# An antibody Fv against the protease Prp

## The starting interface

The starting design is an antibody Fv that sits across a helix and a neighbouring strand of the ribosomal processing cysteine protease Prp from Bacillota. All structures and binding effects described here are computed rather than measured.

Target: MIKVSVSYRGSSILHLSITGHAMSAKRGQDLVCASVSSIATGALNALDRMVSKACDLTLVKGEDALIEIKVLENGNHDVQIILQTVLAQLETIENQYSKYIHIAKQEV

Starting design: VH: EVQLVQSGAEVKKPGSSVKVSCKASGYETVPFYIHWVRQAPGQGLEWIGEIDMYYGEINYNQKFKDRATLTVDKSTSTAYMELSSLRSEDTAVYYCARMPTPRRLRILDEIWGQGTLVTVSS VL: DIQMTQSPSSVSASVGDRVTITCKASQGISNDLAWYQQKPGKSPKLLIYAANILGSGVPSRFSDSGSGTDFTLTISSLQPEDFATYFCQQYNSYPLTFGGGTKVEIK

This is the structural model for those sequences.
């Protein structure tokens, strides 16, 4: 199961992480894994190129696969647009494939 | 999985140039920057510069800016480092690598090429 | 350029010993420090990003501490495979710079 964790302060996302074995294209639910992987790596590319240095971006590959986005520039509107878009895309997948992906949200 | 494979050892005369290749193999969809670092015998590591494998953006260490040229061949996923006007103090093992940077992007499967020994002697 | 001063240059130790290595930046680098291990004839290997983020497959006996300018790598119980040279690297600003290295040798 792919697990997405989102931390908020008010309406602002401060932290987003994606974990689980679904970072491989060879699993039995390849469409969900491929969709989440594309969204996740696209988010890293967008943040790195469009709002450089605004977030700490971490990718761990292999058996402990992790994508982690930690916001550094609180109040950066472009960061929030990108992150809210990423979250909307992940929620779209969760709505159709809730057996394979779960999004947990917490106020901090 | 990404691997970095470098070209073989070279022996060069002072005043000549060397071009070291670094082929990236494997699947990669995240931002991908190749760094060049050298290590002279018995010495520490020295950063030469970085290049974006897909968009070609370059950042040089100012120390090397006039002599080093970083390029990529996107069609072969190969990065190149050329160092001109070679001197004996350029004798070192040259590495290509993926490394953490001020860009705040950390890929924790950091990968180093096997190294290329460049020997500059008369 | 940010200078990285690493000490000691070498340490002799036995299996099971606790080993500490220090790295000092010439100006504040927040937590933007990485530690590498290099064995003879091999490429460097990433051990730790700042704040104890271990690289892939790195054992938990490796840890780091510090912030700002003063950083310490600790090997809590030295193992035979830990005899190597260790380097720190700052990634706060360009150019990227490295410490001079610390060779950990068998006593």

Numbering is sequential along each chain. Heavy-chain CDR-H3 runs beside the strand, making backbone hydrogen bonds with target Leu57 and Leu59. CDR-H1 lies against the helix from target Thr41 to Asp48. At the margins, heavy-chain Glu28 forms a salt bridge with target Lys61, and heavy-chain Tyr55 in CDR-H2 rests on target Arg49.

## The helix and the strand

The first variant combines heavy-chain Val30 to Ile, Pro31 to Asn and Arg106 to Lys; predicted binding is enhanced. Ile30 reaches target Leu44 while keeping Leu59, and Asn31 replaces the proline's packing with a backbone hydrogen bond to target Asn45. Lys106 preserves the strand pairing and trades a hydrogen bond to target Thr58 for a salt bridge with target Asp56. Any of these could contribute, and all three edits enter the current lead.

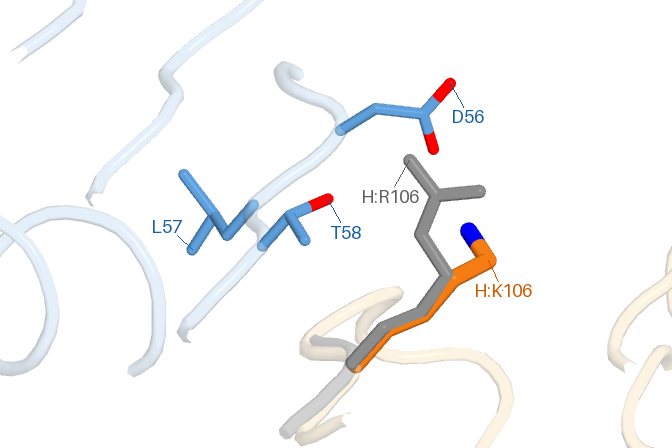
Heavy-chain Arg106 to Lys, with the old side chain gray, the new one orange, and target Asp56, Leu57 and Thr58 blue. These views use one predicted model apiece and draw its polar contacts as dashes; the discussion ignores those that don't recur across predictions.

Heavy-chain Leu105 to Ile with Leu108 to Asn is predicted to be beneficial. Ile105 adds target Leu44 to the leucine's contacts with Asp48 and Leu57. Asn108 stays against target Val60 and hydrogen-bonds to the backbone of Lys61, while the backbone bond to target Leu59 disappears. Better hydrophobic fit and the new polar contact are both plausible causes, and both edits are carried forward.

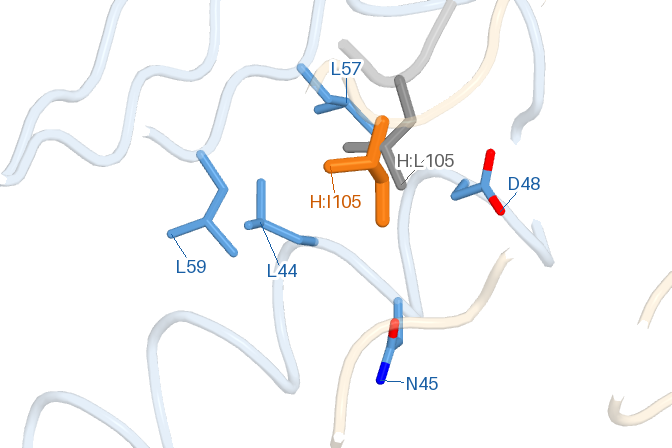
Heavy-chain Leu105 to Ile near target Leu44, Asp48 and Leu57.

The modelled outcome of heavy-chain Ile30 to Arg with Asn31 to Phe is a large loss. In the current lead, these positions cover target Thr41, Leu44, Leu59 and Asn45, but the variant cannot be placed reliably. A charge in that largely nonpolar patch may be responsible.

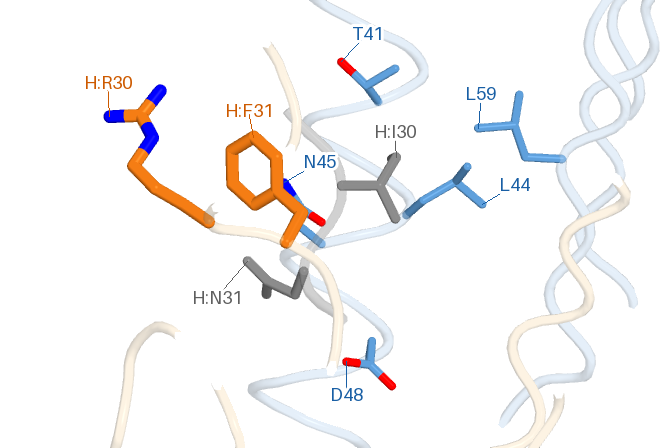
Heavy-chain Ile30 to Arg and Asn31 to Phe, laid onto the earlier pose near target Leu44, Asn45 and Leu59.

## The rim and the light chain

The computed effect of heavy-chain Thr101 to Ser on binding is neutral, and the edit is not kept. Neither residue touches the target steadily. A salt bridge between heavy-chain Arg104 and target Asp48 is lost, apparently at little cost.

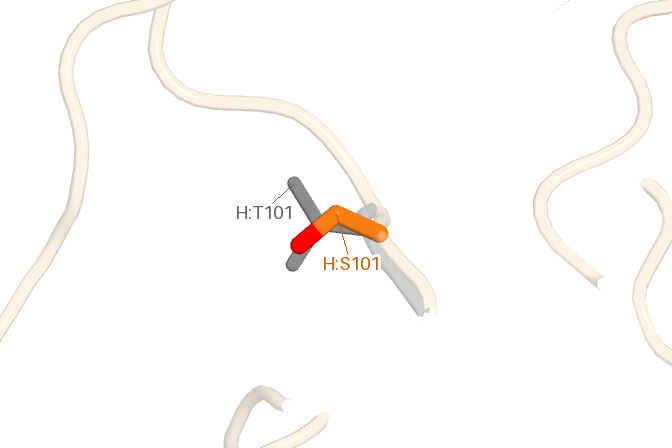
Heavy-chain Thr101 to Ser, with no target residue close enough to draw.

Heavy-chain Thr29 to Asn and Tyr55 to Trp, with light-chain Ile53 to Val, are predicted to reduce affinity relative to the current lead. Asn29 keeps the backbone bond to target Asn45, and Trp55 still lies on target Arg49. The shorter Val53 grazes target Val60 but no longer Thr58. These small differences do not explain the loss.

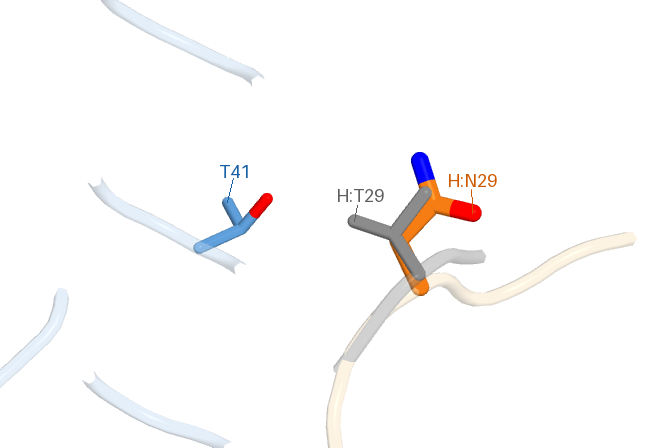
Heavy-chain Thr29 to Asn beside target Thr41.

With light-chain Gly55 to Glu, predicted binding is diminished. Neither residue has a lasting target contact, so the interface offers no explanation; the loop may depend on glycine's backbone freedom.

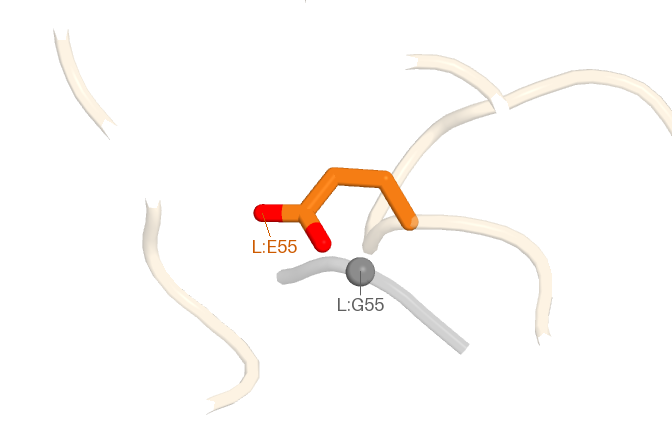
Light-chain Gly55 to Glu, with no target residue within drawing range.

## CDR-H1 against the helix

The variant carrying heavy-chain Ile30 to Phe and Asn31 to Ser is modelled as strongly detrimental. Phe30 retains target Thr41 but loses Leu44 and Leu59, and Ser31 only brushes the helix. Both CDR-H1 backbone bonds to target Asn45 vanish, and a new salt bridge from heavy-chain Asp52 to target Arg49 does not compensate. The ring may be too bulky for the loop to settle.

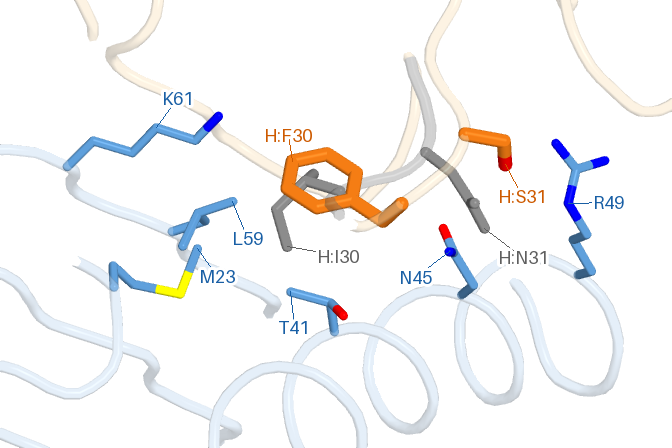
Heavy-chain Ile30 to Phe and Asn31 to Ser near target Thr41, Asn45 and Arg49, with the old binder laid onto the new pose.

For heavy-chain Ile30 to Gln alone, the expected outcome is a large loss of engagement. Firm packing against target Thr41, Leu44 and Leu59 gives way to glancing contacts, although heavy-chain Asn31 gains a hydrogen bond to target Arg49. This variant isolates position 30 and suggests that the patch needs a compact nonpolar partner, consistent with the arginine and phenylalanine variants.

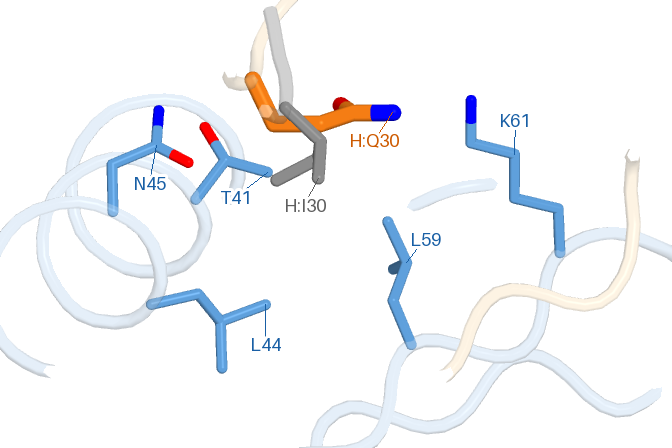
Heavy-chain Ile30 to Gln among target Thr41, Leu44 and Leu59.

## The end of the strand

The predicted effect of heavy-chain Asn108 to Gly is strongly negative. Asparagine lies against target Val60 and Lys61 and bonds to the latter's backbone, whereas glycine merely skims target Leu59. Removing the side chain probably removes an anchor and may also loosen the loop.

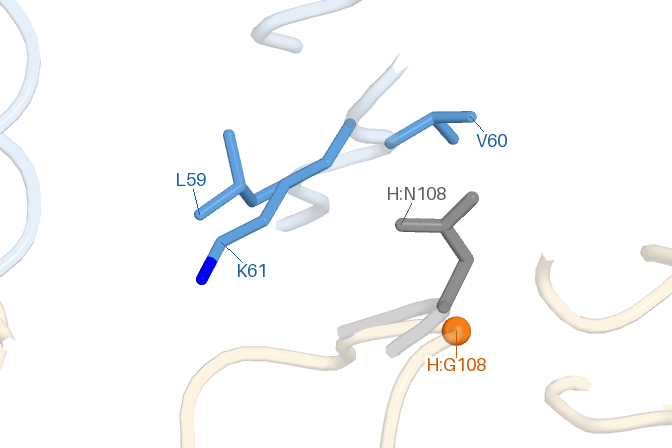
Heavy-chain Asn108 to Gly beside target Leu59, Val60 and Lys61.

Heavy-chain Ile107 to Trp is predicted to reduce affinity. The indole turns light contacts with target Leu59 and Lys61 into full packing, but heavy-chain Ile30 loses target Leu59 and heavy-chain Asn31 stops packing against target Asn45. The added bulk seems to gain its contacts at the expense of CDR-H1.

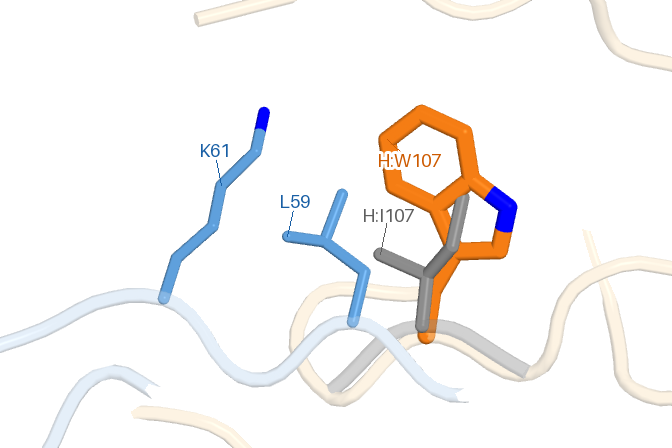
Heavy-chain Ile107 to Trp beside target Leu59 and Lys61.

The next variant carries heavy-chain Glu28 to Asp, Arg103 to Asp and Asn108 to Trp; computed binding is greatly diminished. The original residues supply a salt bridge to target Lys61, packing against target Lys53 and the bond to the Lys61 backbone, respectively. No dependable pose emerges, so the loss cannot be traced, although two edits alter the partners of target Lys61.

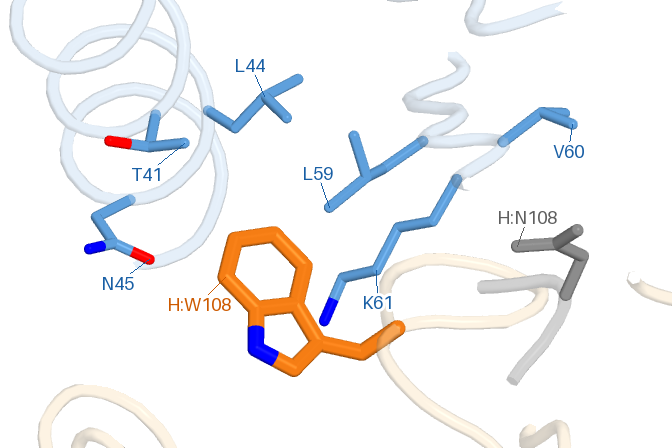
Heavy-chain Asn108 to Trp, laid onto the earlier pose near target Leu59, Val60 and Lys61.

## CDR-H3 from tip to base

Heavy-chain Pro102 to Val is computed to be beneficial and joins the current lead. Proline makes no steady contact, whereas valine lies against target Lys53. Heavy-chain Arg103 leaves that lysine and hydrogen-bonds to the backbone of target Asp48. A nonpolar neighbour for the lysine's aliphatic stem plausibly relieves repulsion between the two positive charges. The gain comes despite loss of the salt bridge from heavy-chain Arg104 to target Asp48.

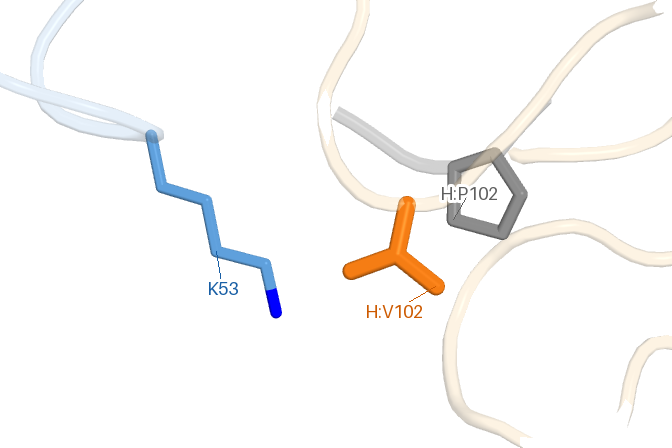
Heavy-chain Pro102 to Val beside target Lys53.

The predicted outcome of heavy-chain Glu28 to Gln, Arg103 to Gln and Ile105 to Trp is a large loss, with no reliable placement on the target. Gln28 lacks the charge that pairs with target Lys61, and tryptophan may not fit the isoleucine's place among target Leu44, Asp48 and Leu57. Neither explanation is tested alone.

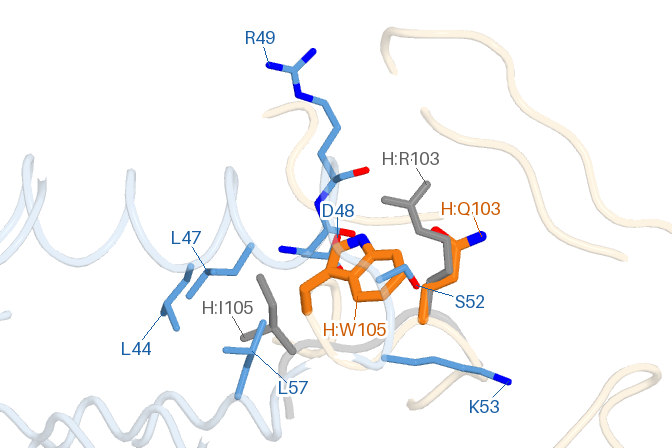
Heavy-chain Ile105 to Trp and Arg103 to Gln, laid onto the earlier pose near target Leu44, Asp48 and Leu57.

The modelled effect of heavy-chain Arg98 to Gln, Ile105 to Glu and Asn108 to Leu is strongly negative, and the pose is again uncertain. Any relief from removing a positive charge near target Lys61 is outweighed. Since the starting design tolerates heavy-chain Leu108, a carboxylate beside target Leu44, Leu57 and the acidic Asp48 is the likelier difficulty, though this is unproven.

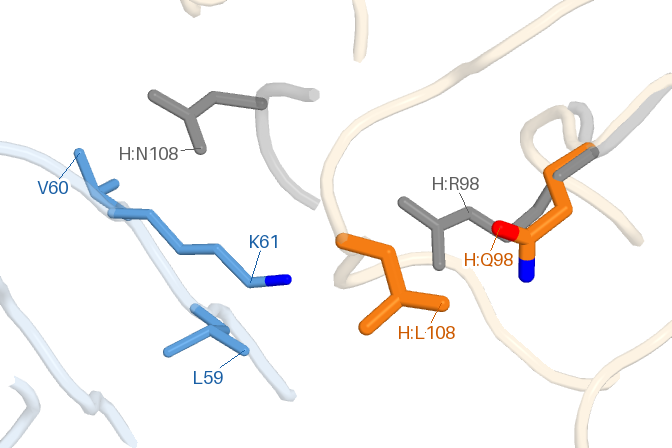
Heavy-chain Asn108 to Leu and Arg98 to Gln, laid onto the earlier pose near target Leu59, Val60 and Lys61.

Heavy-chain Thr29 to His, Arg103 to Gln and Asn108 to Asp together are expected to reduce affinity sharply. His29 and Asp108 retain their predecessors' contacts and even add some. Gln103, however, moves from target Asp48 to Lys53, which heavy-chain Val102 no longer touches, and heavy-chain Asp109 stops packing against target Lys61. The cost may lie in this rearrangement of CDR-H3.

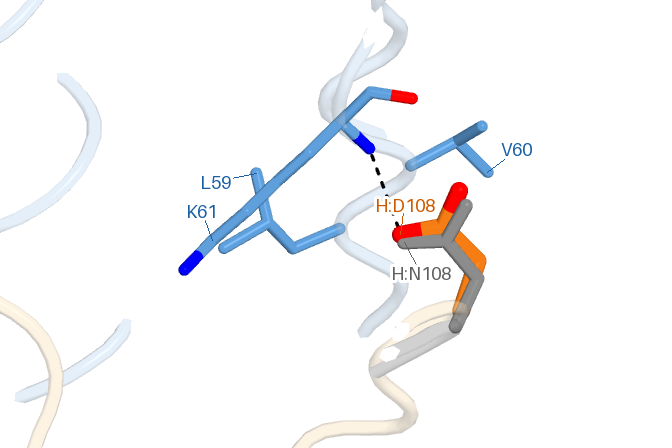
Heavy-chain Asn108 to Asp beside target Leu59, Val60 and Lys61.

With heavy-chain Lys106 to Asn and Asp109 to Ile, predicted binding is greatly diminished. Backbone pairing survives, but the two positions lose their salt bridges with target Asp56 and Lys61, and heavy-chain Ile105 leaves target Leu44. New contacts, including a bridge from heavy-chain Arg104 to target Asp56, do not offset this, suggesting that the original charge pairs help seat the loop.

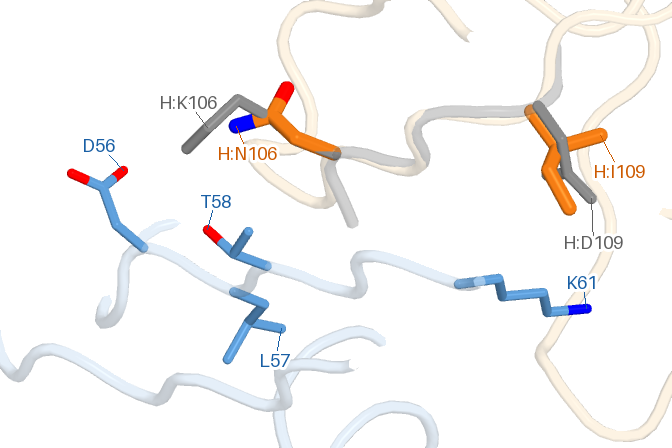
Heavy-chain Lys106 to Asn and Asp109 to Ile along target Asp56, Leu57, Thr58 and Lys61.

Heavy-chain Arg98 to Gly with Val102 to Thr is predicted to be highly detrimental. Gly98 removes a like charge near target Lys61, but the more polar Thr102 loses target Lys53, and heavy-chain Arg103 loses its bond to the target Asp48 backbone. Glycine might also destabilize the loop's base, so either edit could be responsible.

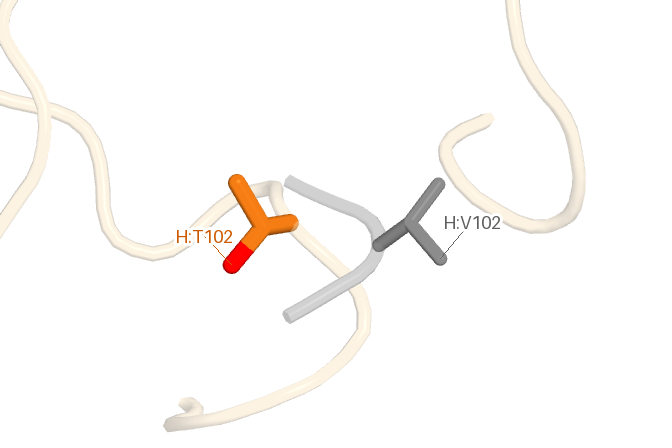
Heavy-chain Val102 to Thr, with the old binder laid onto the new pose and no target residue close enough to draw.

The computed outcome of heavy-chain Tyr55 to Asn, Arg103 to Leu and Asp109 to Ser is a loss. Asn55 gives up target Arg49, which heavy-chain Tyr54 covers instead. Leu103 leaves target Asp48 and replaces heavy-chain Val102 on target Lys53, while Ser109 cannot form the salt bridge with target Lys61. Each change may contribute.

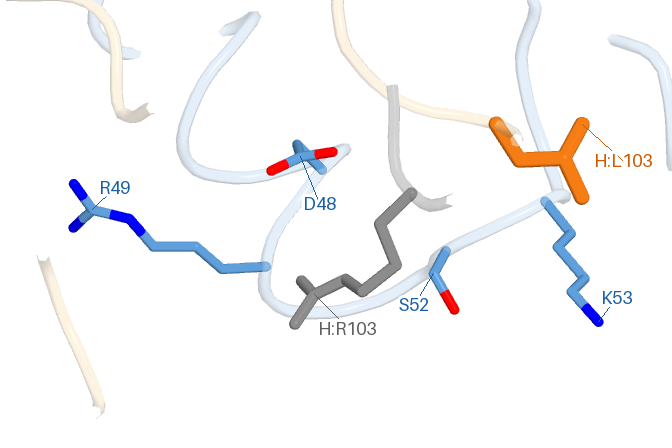
Heavy-chain Arg103 to Leu near target Asp48, Arg49, Ser52 and Lys53.

## The assembled interface

The best design carries heavy-chain Val30 to Ile, Pro31 to Asn, Pro102 to Val, Leu105 to Ile, Arg106 to Lys and Leu108 to Asn, with the light chain unchanged. Its predicted binding is far better than that of the starting design, and its interface is modelled with confidence.

Final design: VH: EVQLVQSGAEVKKPGSSVKVSCKASGYETINFYIHWVRQAPGQGLEWIGEIDMYYGEINYNQKFKDRATLTVDKSTSTAYMELSSLRSEDTAVYYCARMPTVRRIKINDEIWGQGTLVTVSS VL: DIQMTQSPSSVSASVGDRVTITCKASQGISNDLAWYQQKPGKSPKLLIYAANILGSGVPSRFSDSGSGTDFTLTISSLQPEDFATYFCQQYNSYPLTFGGGTKVEIK

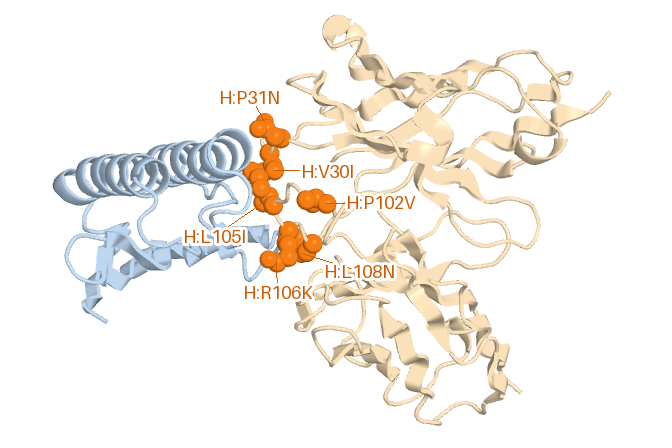
The final complex, with the target pale blue, the binder pale orange and the changed side chains as orange spheres.

The predictions favor a binder that pairs its backbone with target Leu57 and Leu59 and covers the patch around target Leu44 with branched aliphatic side chains at heavy-chain positions 30 and 105. They favor a small nonpolar residue at heavy-chain 102 against target Lys53, and asparagine at heavy-chain 108 beside target Val60 and Lys61. Single edits support the choices at 30, 102 and 108.

Combined edits, less decisively, favor keeping the CDR-H1 backbone bonds to target Asn45, heavy-chain Arg103 on target Asp48, heavy-chain Lys106 opposite target Asp56, and heavy-chain Glu28 and Asp109 around target Lys61. The predictions argue against polar, charged or aromatic residues at heavy-chain 30 and probably 105, tryptophan at 107, glycine at 108, and glutamate at light-chain 55.